Mutating a nanobody against the ATP synthase epsilon chain

The target is the ATP synthase epsilon chain from Hyphomicrobiales: MAELFQFELVSPERQLLSAHVAEVVVPGVEGEFGVLKDHSPLVSTINPGILKVRNDDGGWVEYFVRGGFAEISSGVLSVLAEQAVPVTEISAEQLDLAIRNAEEDLADAKDDNAKQKAEMTLSQLRDVAEALKSA

The starting nanobody, numbered sequentially along its chain, is: EVQLVESGGGLVQAGGFLRLSCELRGSTLSAYAMAWFRQAPGKEREFVAGMGIFTEYAEFVKGRFTISRDNAKSTVYLQMSSLKPEDTAIYFCARSDRVFGFGRVESMAYWGRGTQVTVSS

Folding the sequences together gives this model.
């Protein structure tokens, strides 16, 4: 029996999701973190990457997000993204270009923080792109 | 060689609508970020709308314009509604080699020659 909590994903353009969900994996600035029911309050900025949502039937829905922050308060997870789009709306060719751009960012990184951010983004994008090629 | 060909401009009354088209020749459209910019006489070229993995609009657009694409036709569109005299400008289509950062003139790799939009009061 899945325990559910309220999740909101919003960008300036639209509300992408408002639902009770079982789990959300957030691409936080210090790494991915999972949110389940009764997670402690937090605020985290988010890296460009993949936000994953597990619904009550165990299925996953994925969003490519860039910028903004995640907040857990009063049992609600809110992600206020500067940009967000369902992964199903992204072509494999666009993901391949995003990977190339992340590789360029990694090569151009001038400090360890920029390098770590580029490496995390690149890893997430490669995973999504491989999954789409298998579909 | 990559070429961008805009069309659909013209004269329209305030409150009217136009649909601009931009055909990309010499490359596939599907991977690249595409953007519309505009330039009024005596002003700098400014971002209007862009579409790649994400879609962005300039603040002044605020729901009046919609960018879209048809990858099979290698064409990007700008649907313009509620047009104002202030929207009078040459509208340019542009393509970036990146998926982000298409809101700046410096980020565009290729440009069309533009199509004139004139909105009468």
């Amino acid at each position: 029996m899945a325990e559910l909590f309220q999740f909101e994903l919003v960008s300036p353009e639209r509300q992408l999701l408002s639902a009770h969900v079982a789990e959300v994996v957030v691409p936080g600035v210090e790494g991915e973190f999972g949110v389940l029911k009764d997670h402690s309050p937090l605020v985290s900025t988010i890296n460009p990457g993949i936000l994953k949502v597990r619904n009550d039937d165990g299925g996953w829905v994925e969003y490519f997000v860039r910028g903004g922050f995640a907040e857990i308060s009063s049992g609600v997870l809110s992600v206020l993204a500067e940009q967000a789009v369902p992964v199903t709306e992204i072509s494999a060719e666009q993901l391949d270009l995003a990977i190339r751009n992340a590789e360029e960012d990694l090569a151009d990184a001038k400090d360890d923080n920029a390098k770590q951010k580029a490496e995390m983004t690149l890893s997430q994008l490669r995973d999504v792109a491989e999954a789409l090629k298998s579909a | 060689e990559v070429q961008l060909v805009e069309s659909g401009g013209g004269l329209v009354q305030a409150g009217g609508f136009l649909r601009l088209s931009c055909e990309l020749r010499g490359s596939t459209l599907s991977a690249y970020a595409m953007a519309w910019f505009r330039q009024a006489p005596g002003k700098e070229r400014e971002f209007v709308a862009g579409m790649g993995i994400f879609t962005e609009y300039a603040e002044f657009v605020k729901g009046r314009f919609t960018i879209s694409r048809d990858n099979a036709k290698s064409t990007v569109y700008l649907q313009m509604s509620s047009l104002k005299p202030e929207d009078t400008a040459i509208y340019f289509c542009a393509r970036s080699d990146r998926v982000f950062g298409f809101g700046r003139v410096e980020s565009m790799a290729y440009w069309g020659r533009g199509t004139q939009v004139t909105v009468s009061s």

Every structure and every effect on binding described here comes from a prediction model, not from measurement.

1. Q: Is mutating the binder's Tyr57 to Trp neutral for binding? A: Yes, it is predicted to be about neutral, and the parent sequence stays. Tyr57, in CDR2, has no steady target contact, and Trp only grazes target Glu13. The binder loses Gly52's backbone hydrogen bond to target Gln94 and Glu56's contacts with target Gln83, at no apparent net cost.

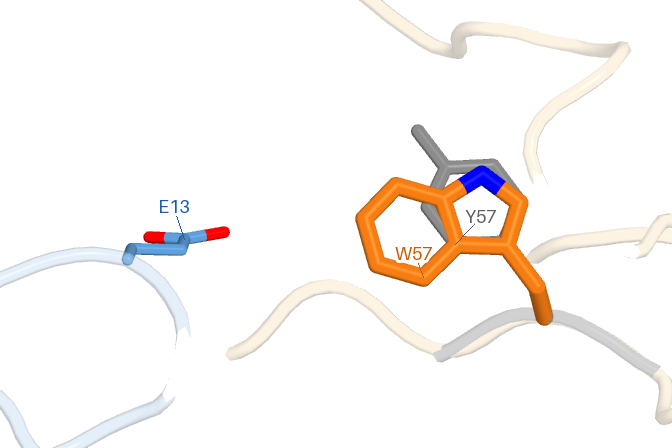
Tyr57 to Trp beside target Glu13, with the old side chain gray, the new one orange and the target blue. Only one of the repeated predictions is pictured each time, with dashes for its possible hydrogen bonds; the discussion ignores those that don't recur across predictions.

2. Q: Is binding impaired by Gly52 to Asp with Tyr57 to Phe? A: Yes, predicted binding is impaired, so neither is kept. Gly52's backbone hydrogen-bonds to target Gln94 in the parent sequence, but the mutant cannot be placed reliably. A charged side chain may fit poorly where glycine has none, though neither mutation is tested alone.

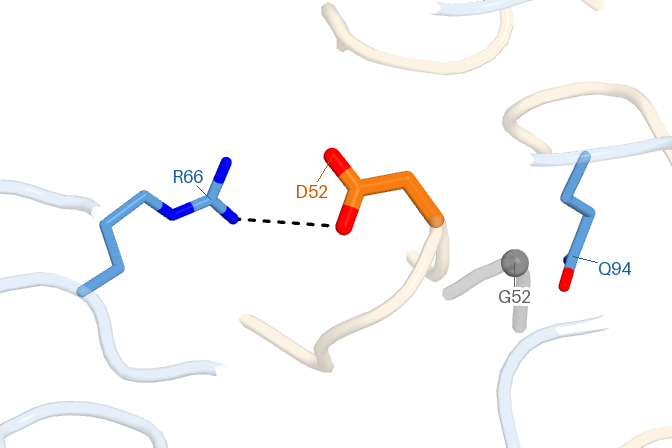
Gly52 to Asp, with target Arg66 and Gln94.

3. Q: What impact do Ile53 to Thr and Val99 to Ala have on binding strength? A: Predicted strength falls sharply, and both are discarded. Ile53 in CDR2 rests against target Phe64, Ile90 and Gln94, and Val99 in CDR3 against target Leu97 and Ala98. Shrinking both plausibly removes hydrophobic packing, but there is no dependable model of the mutant complex to show it.

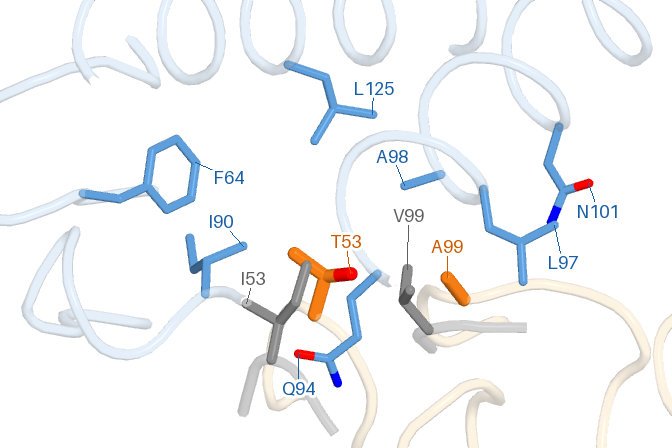
Ile53 to Thr and Val99 to Ala, amid target Phe64, Ile90, Gln94, Leu97 and Ala98.

4. Q: What do Ser30 to Thr and Gly52 to Ala do to binding? A: They greatly impair modelled binding, and the parent sequence stands. Ser30 in CDR1 only brushes target Ser91, Glu93 and Gln94, and the mutant's placement is uncertain. Both mutants that replace Gly52 fare worse, hinting at little room there, although each carries another mutation.

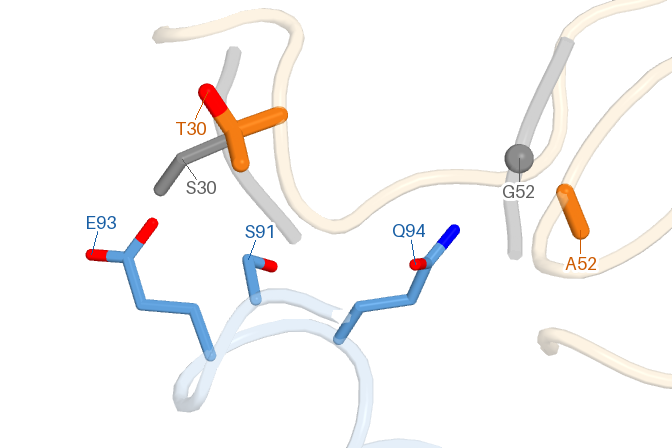
Ser30 to Thr and Gly52 to Ala, near target Ser91, Glu93 and Gln94.

5. Q: Would Glu56 to Tyr with Val99 to Ile help or hurt the interaction? A: It is predicted to hurt badly, so the pair is dropped. Glu56 forms a salt bridge with target Arg66 and a hydrogen bond to target Gln83. Tyr removes that charge, while Ile adds bulk against the target helix. With no trustworthy binding mode, either could be responsible.

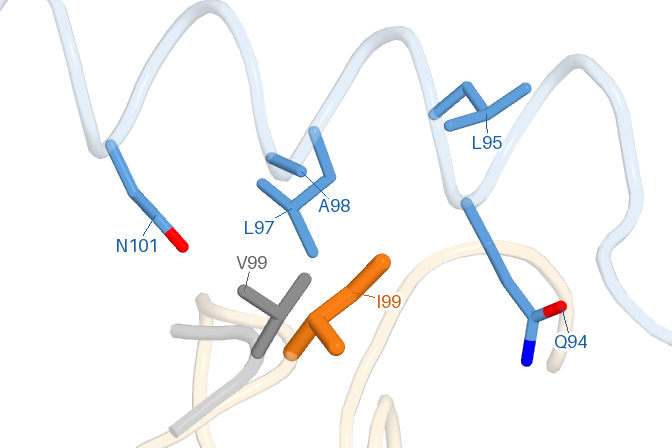
Val99 to Ile, with target Gln94, Leu97, Ala98 and Asn101.

6. Q: Does the Ile53 to Asn mutant outperform the parent sequence? A: No, its predicted binding is far weaker, and Ile stays. The mutant finds no convincing position on the target. Asn is about as large as Ile but polar, which suggests that target Phe64 and Ile90 need a hydrophobic partner.

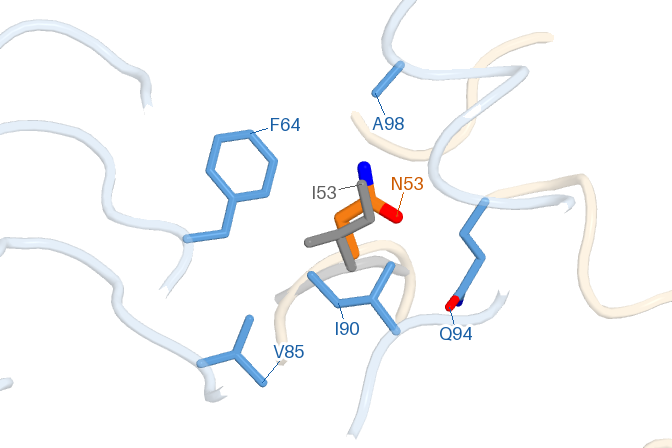
Ile53 to Asn, among target Phe64, Val85, Ile90 and Gln94.

7. Q: Is Val99 to Asn a neutral change? A: No, it is predicted to be highly detrimental and is not kept. Val99 lies against target Leu97 and Ala98 while its backbone hydrogen-bonds to target Asn101. The new contacts cannot be assigned confidently, but a flat, polar amide probably substitutes poorly for valine's compact, branched shape.

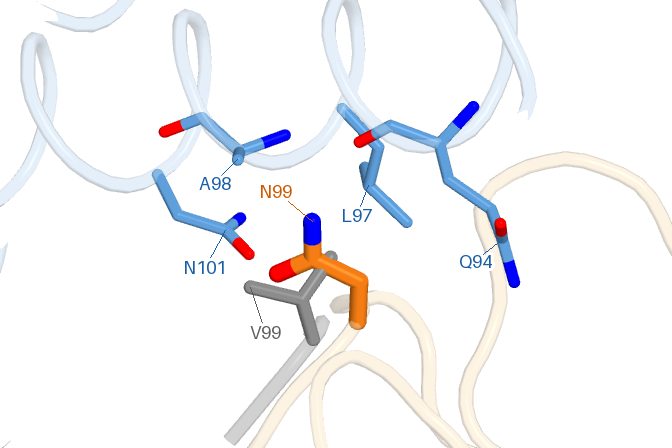
Val99 to Asn, with target Gln94, Leu97, Ala98 and Asn101.

8. Q: Is binding impaired by Thr28 to Pro with Phe100 to Leu? A: Not at all; predicted binding is greatly enhanced, and this mutant becomes the parent sequence. In CDR3, Phe100 lies against target Phe64 and Arg66, whereas Leu meets target Leu125. Binder Ser30 and Tyr32 gain backbone hydrogen bonds to target Ser91 and Gln94, respectively, and binder Thr55 reaches target Glu13. The binder gives up Ala31's packing, Gly52's hydrogen bond and Glu56's salt bridge, so the interface appears to resettle. Position 28 has no steady contact either way, but proline could stiffen CDR1, so the credit belongs to the pair.

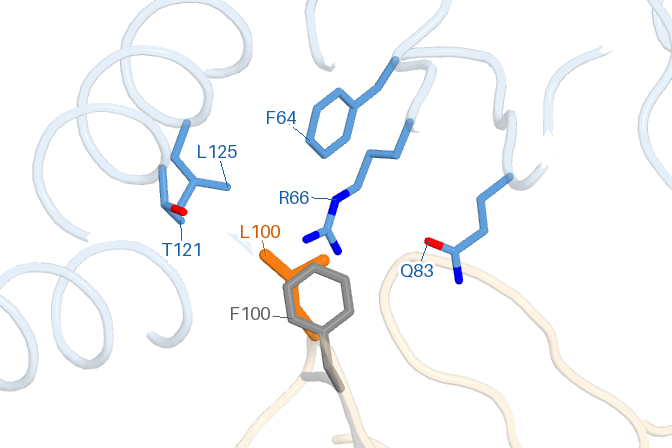
Phe100 to Leu, with target Phe64, Arg66 and Leu125.

9. Q: How do Ser30 to Asn and Tyr32 to Pro affect binding strength? A: Computed strength drops steeply, and neither is retained. Asn30 keeps the backbone hydrogen bond to target Ser91. Pro32 loses tyrosine's bond to target Gln94 and hardly reaches target Leu97, which binder Val99 now contacts. Proline, lacking both the aromatic ring and a backbone NH, seems the likelier cause.

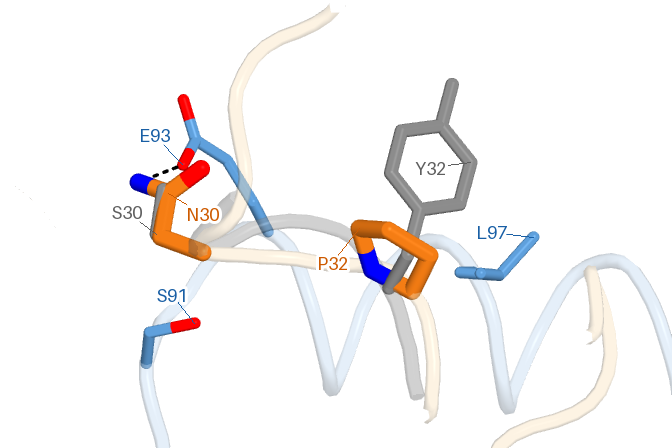
Ser30 to Asn and Tyr32 to Pro, near target Ser91, Glu93 and Leu97.

10. Q: What do Tyr57 to Arg and Ser107 to Asp do to binding? A: They enhance predicted binding, and both join the parent sequence. Where Tyr has no steady contact, Arg57 forms a salt bridge with target Glu13 and hydrogen-bonds to the backbone of target Pro12. Binder Asp97 gains a backbone hydrogen bond to target Asn101, and binder Leu100 now meets target Arg66. Position 107 has no steady contact before or after, so the long, positive Arg is the probable contributor, though it is not tested alone.

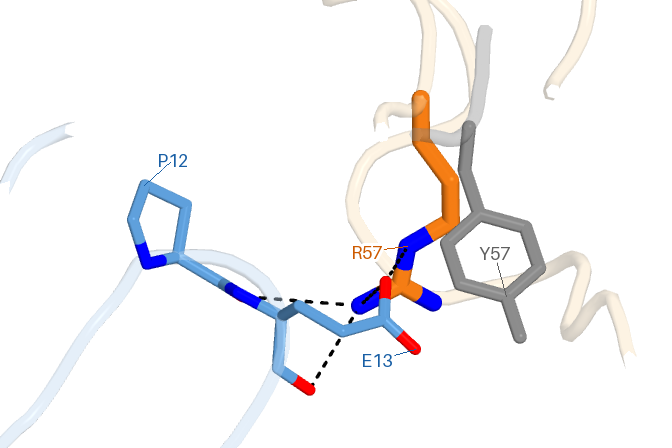
Tyr57 to Arg, with target Pro12 and Glu13.

11. Q: Would Ala31 to Asn with Asp97 to Met help or hurt? A: The pair is expected to hurt severely and is set aside. Binder Ala31 sits against target Glu93, and binder Asp97 makes its backbone bond to target Asn101. Larger side chains might crowd the first site or reshape CDR3, but the mutant complex is too uncertain to tell.

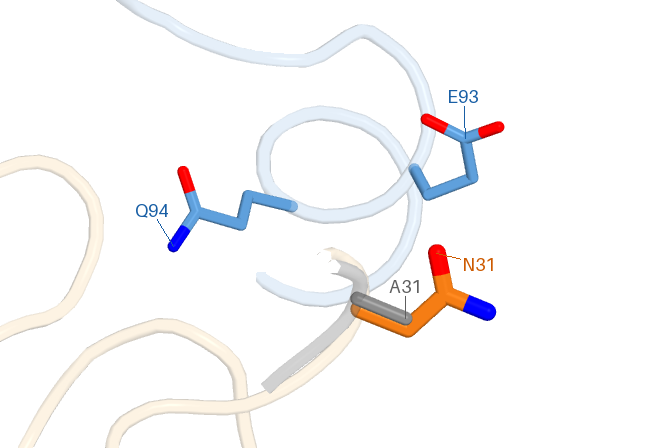
Ala31 to Asn, beside target Glu93 and Gln94.

12. Q: Is it correct that the Arg98 to Leu mutant outperforms the parent sequence? A: No, it is predicted to underperform by a wide margin, so Arg remains. Arg98 in CDR3 forms a salt bridge with target Asp105, which uncharged Leu cannot make. No reliable placement emerges, suggesting that this charge pair helps anchor the loop.

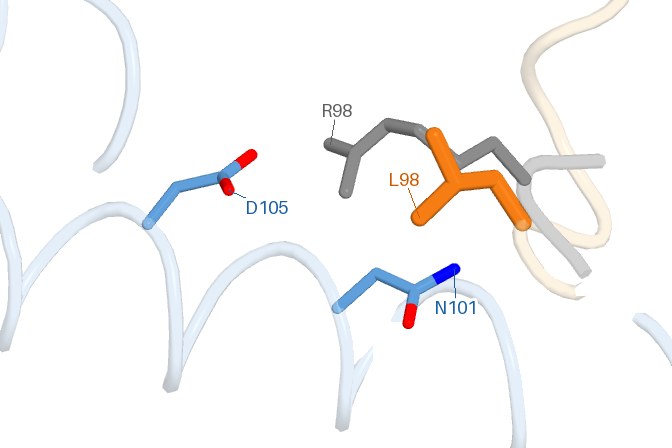
Arg98 to Leu, with target Asn101 and Asp105.

13. Q: Is Ala31 to Ser with Arg57 to Tyr neutral for binding? A: No, it is predicted to be detrimental, and the parent sequence is unchanged. Ser31 trades alanine's packing against target Glu93 for glancing contacts, and binder Leu100 loses target Arg66. Restoring Tyr57 removes the bonds to target Pro12 and Glu13, which supports a role for Arg without isolating it.

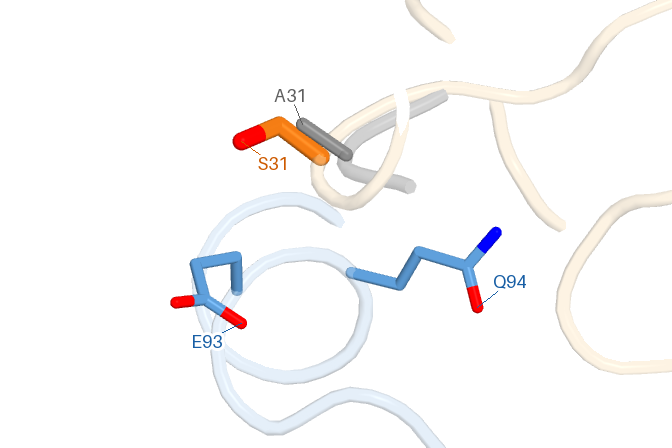
Ala31 to Ser, beside target Glu93 and Gln94.

14. Q: Is binding impaired by Tyr32 to His with Thr55 to Tyr? A: Yes, modelled binding weakens, and both are left behind. Tyr55 contacts target Glu13 as Thr does, but His32 loses tyrosine's hold on target Gln94 and Leu97. Binder Ser30, Val99 and Leu100 also lose contacts. The pattern points tentatively to position 32.

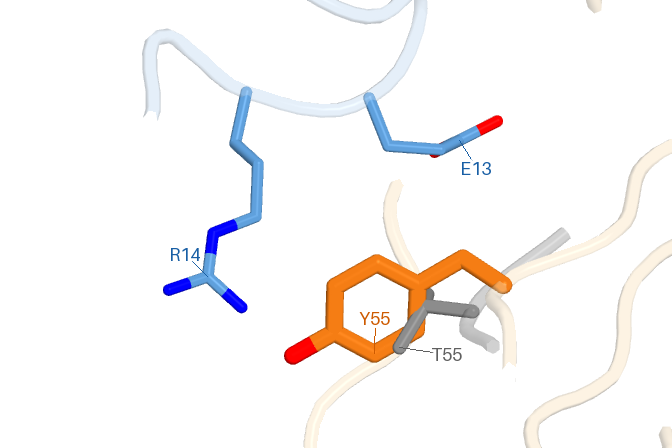
Thr55 to Tyr, with target Glu13 and Arg14.

15. Q: What impact does Val99 to Thr have on binding strength? A: Predicted strength increases, and the mutation is kept. Val99 packs against target Gln94 and Ala98. Thr gives up the Ala98 contact but still lies against Gln94 and hydrogen-bonds to its backbone, while binder Ile53 gains target Leu95. Thr probably suits the site because it adds a hydroxyl while keeping valine's shape, which Asn, tried in an earlier parent sequence, does not.

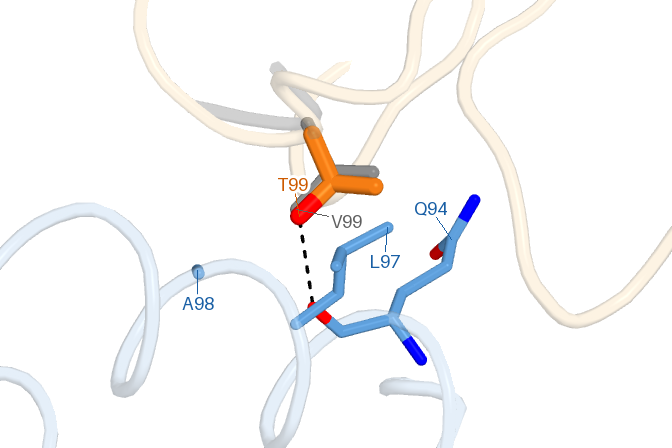
Val99 to Thr, with target Gln94, Leu97 and Ala98.

The best design carries Thr28 to Pro, Tyr57 to Arg, Val99 to Thr, Phe100 to Leu and Ser107 to Asp. Its interface is modelled confidently, and it is predicted to bind far better than the starting nanobody: EVQLVESGGGLVQAGGFLRLSCELRGSPLSAYAMAWFRQAPGKEREFVAGMGIFTERAEFVKGRFTISRDNAKSTVYLQMSSLKPEDTAIYFCARSDRTLGFGRVEDMAYWGRGTQVTVSS

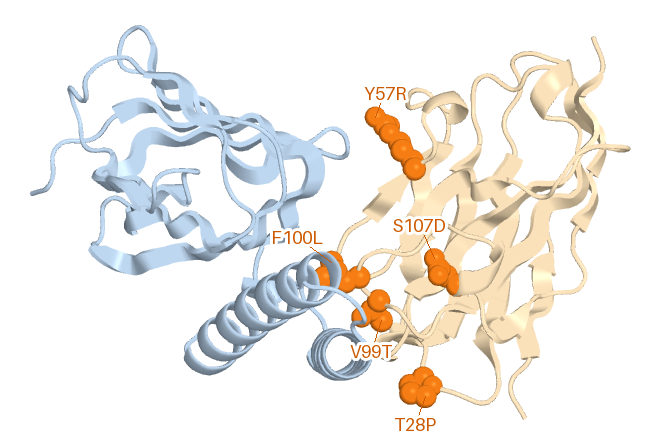
The final complex, with the target pale blue, the binder pale orange and the mutated side chains as orange spheres.

The predictions favor a hydrophobic center in CDR2, with binder Ile53 against target Phe64, Ile90 and Leu95, and binder Phe54, never varied here, on the target's strands. Around it they favor positive charges facing acidic residues: binder Arg57 at target Glu13, and binder Arg98 at target Asp105.

Along the target helix, they favor the binder's aromatic Tyr32 against target Leu97 and a small, beta-branched residue at binder position 99, preferably Thr. Backbone hydrogen bonds involving binder Ser30, Tyr32 and Asp97 line this side of the interface. Binder Leu100, reaching target Leu125, is favored over Phe, at least alongside Pro28.

The clearest things to avoid in the binder are Asn at 53 or 99 and replacing the charged Arg98 with Leu. With less certainty, because the evidence comes from paired mutations, the predictions also favor keeping Tyr32 and leaving Ala31 and Gly52 small.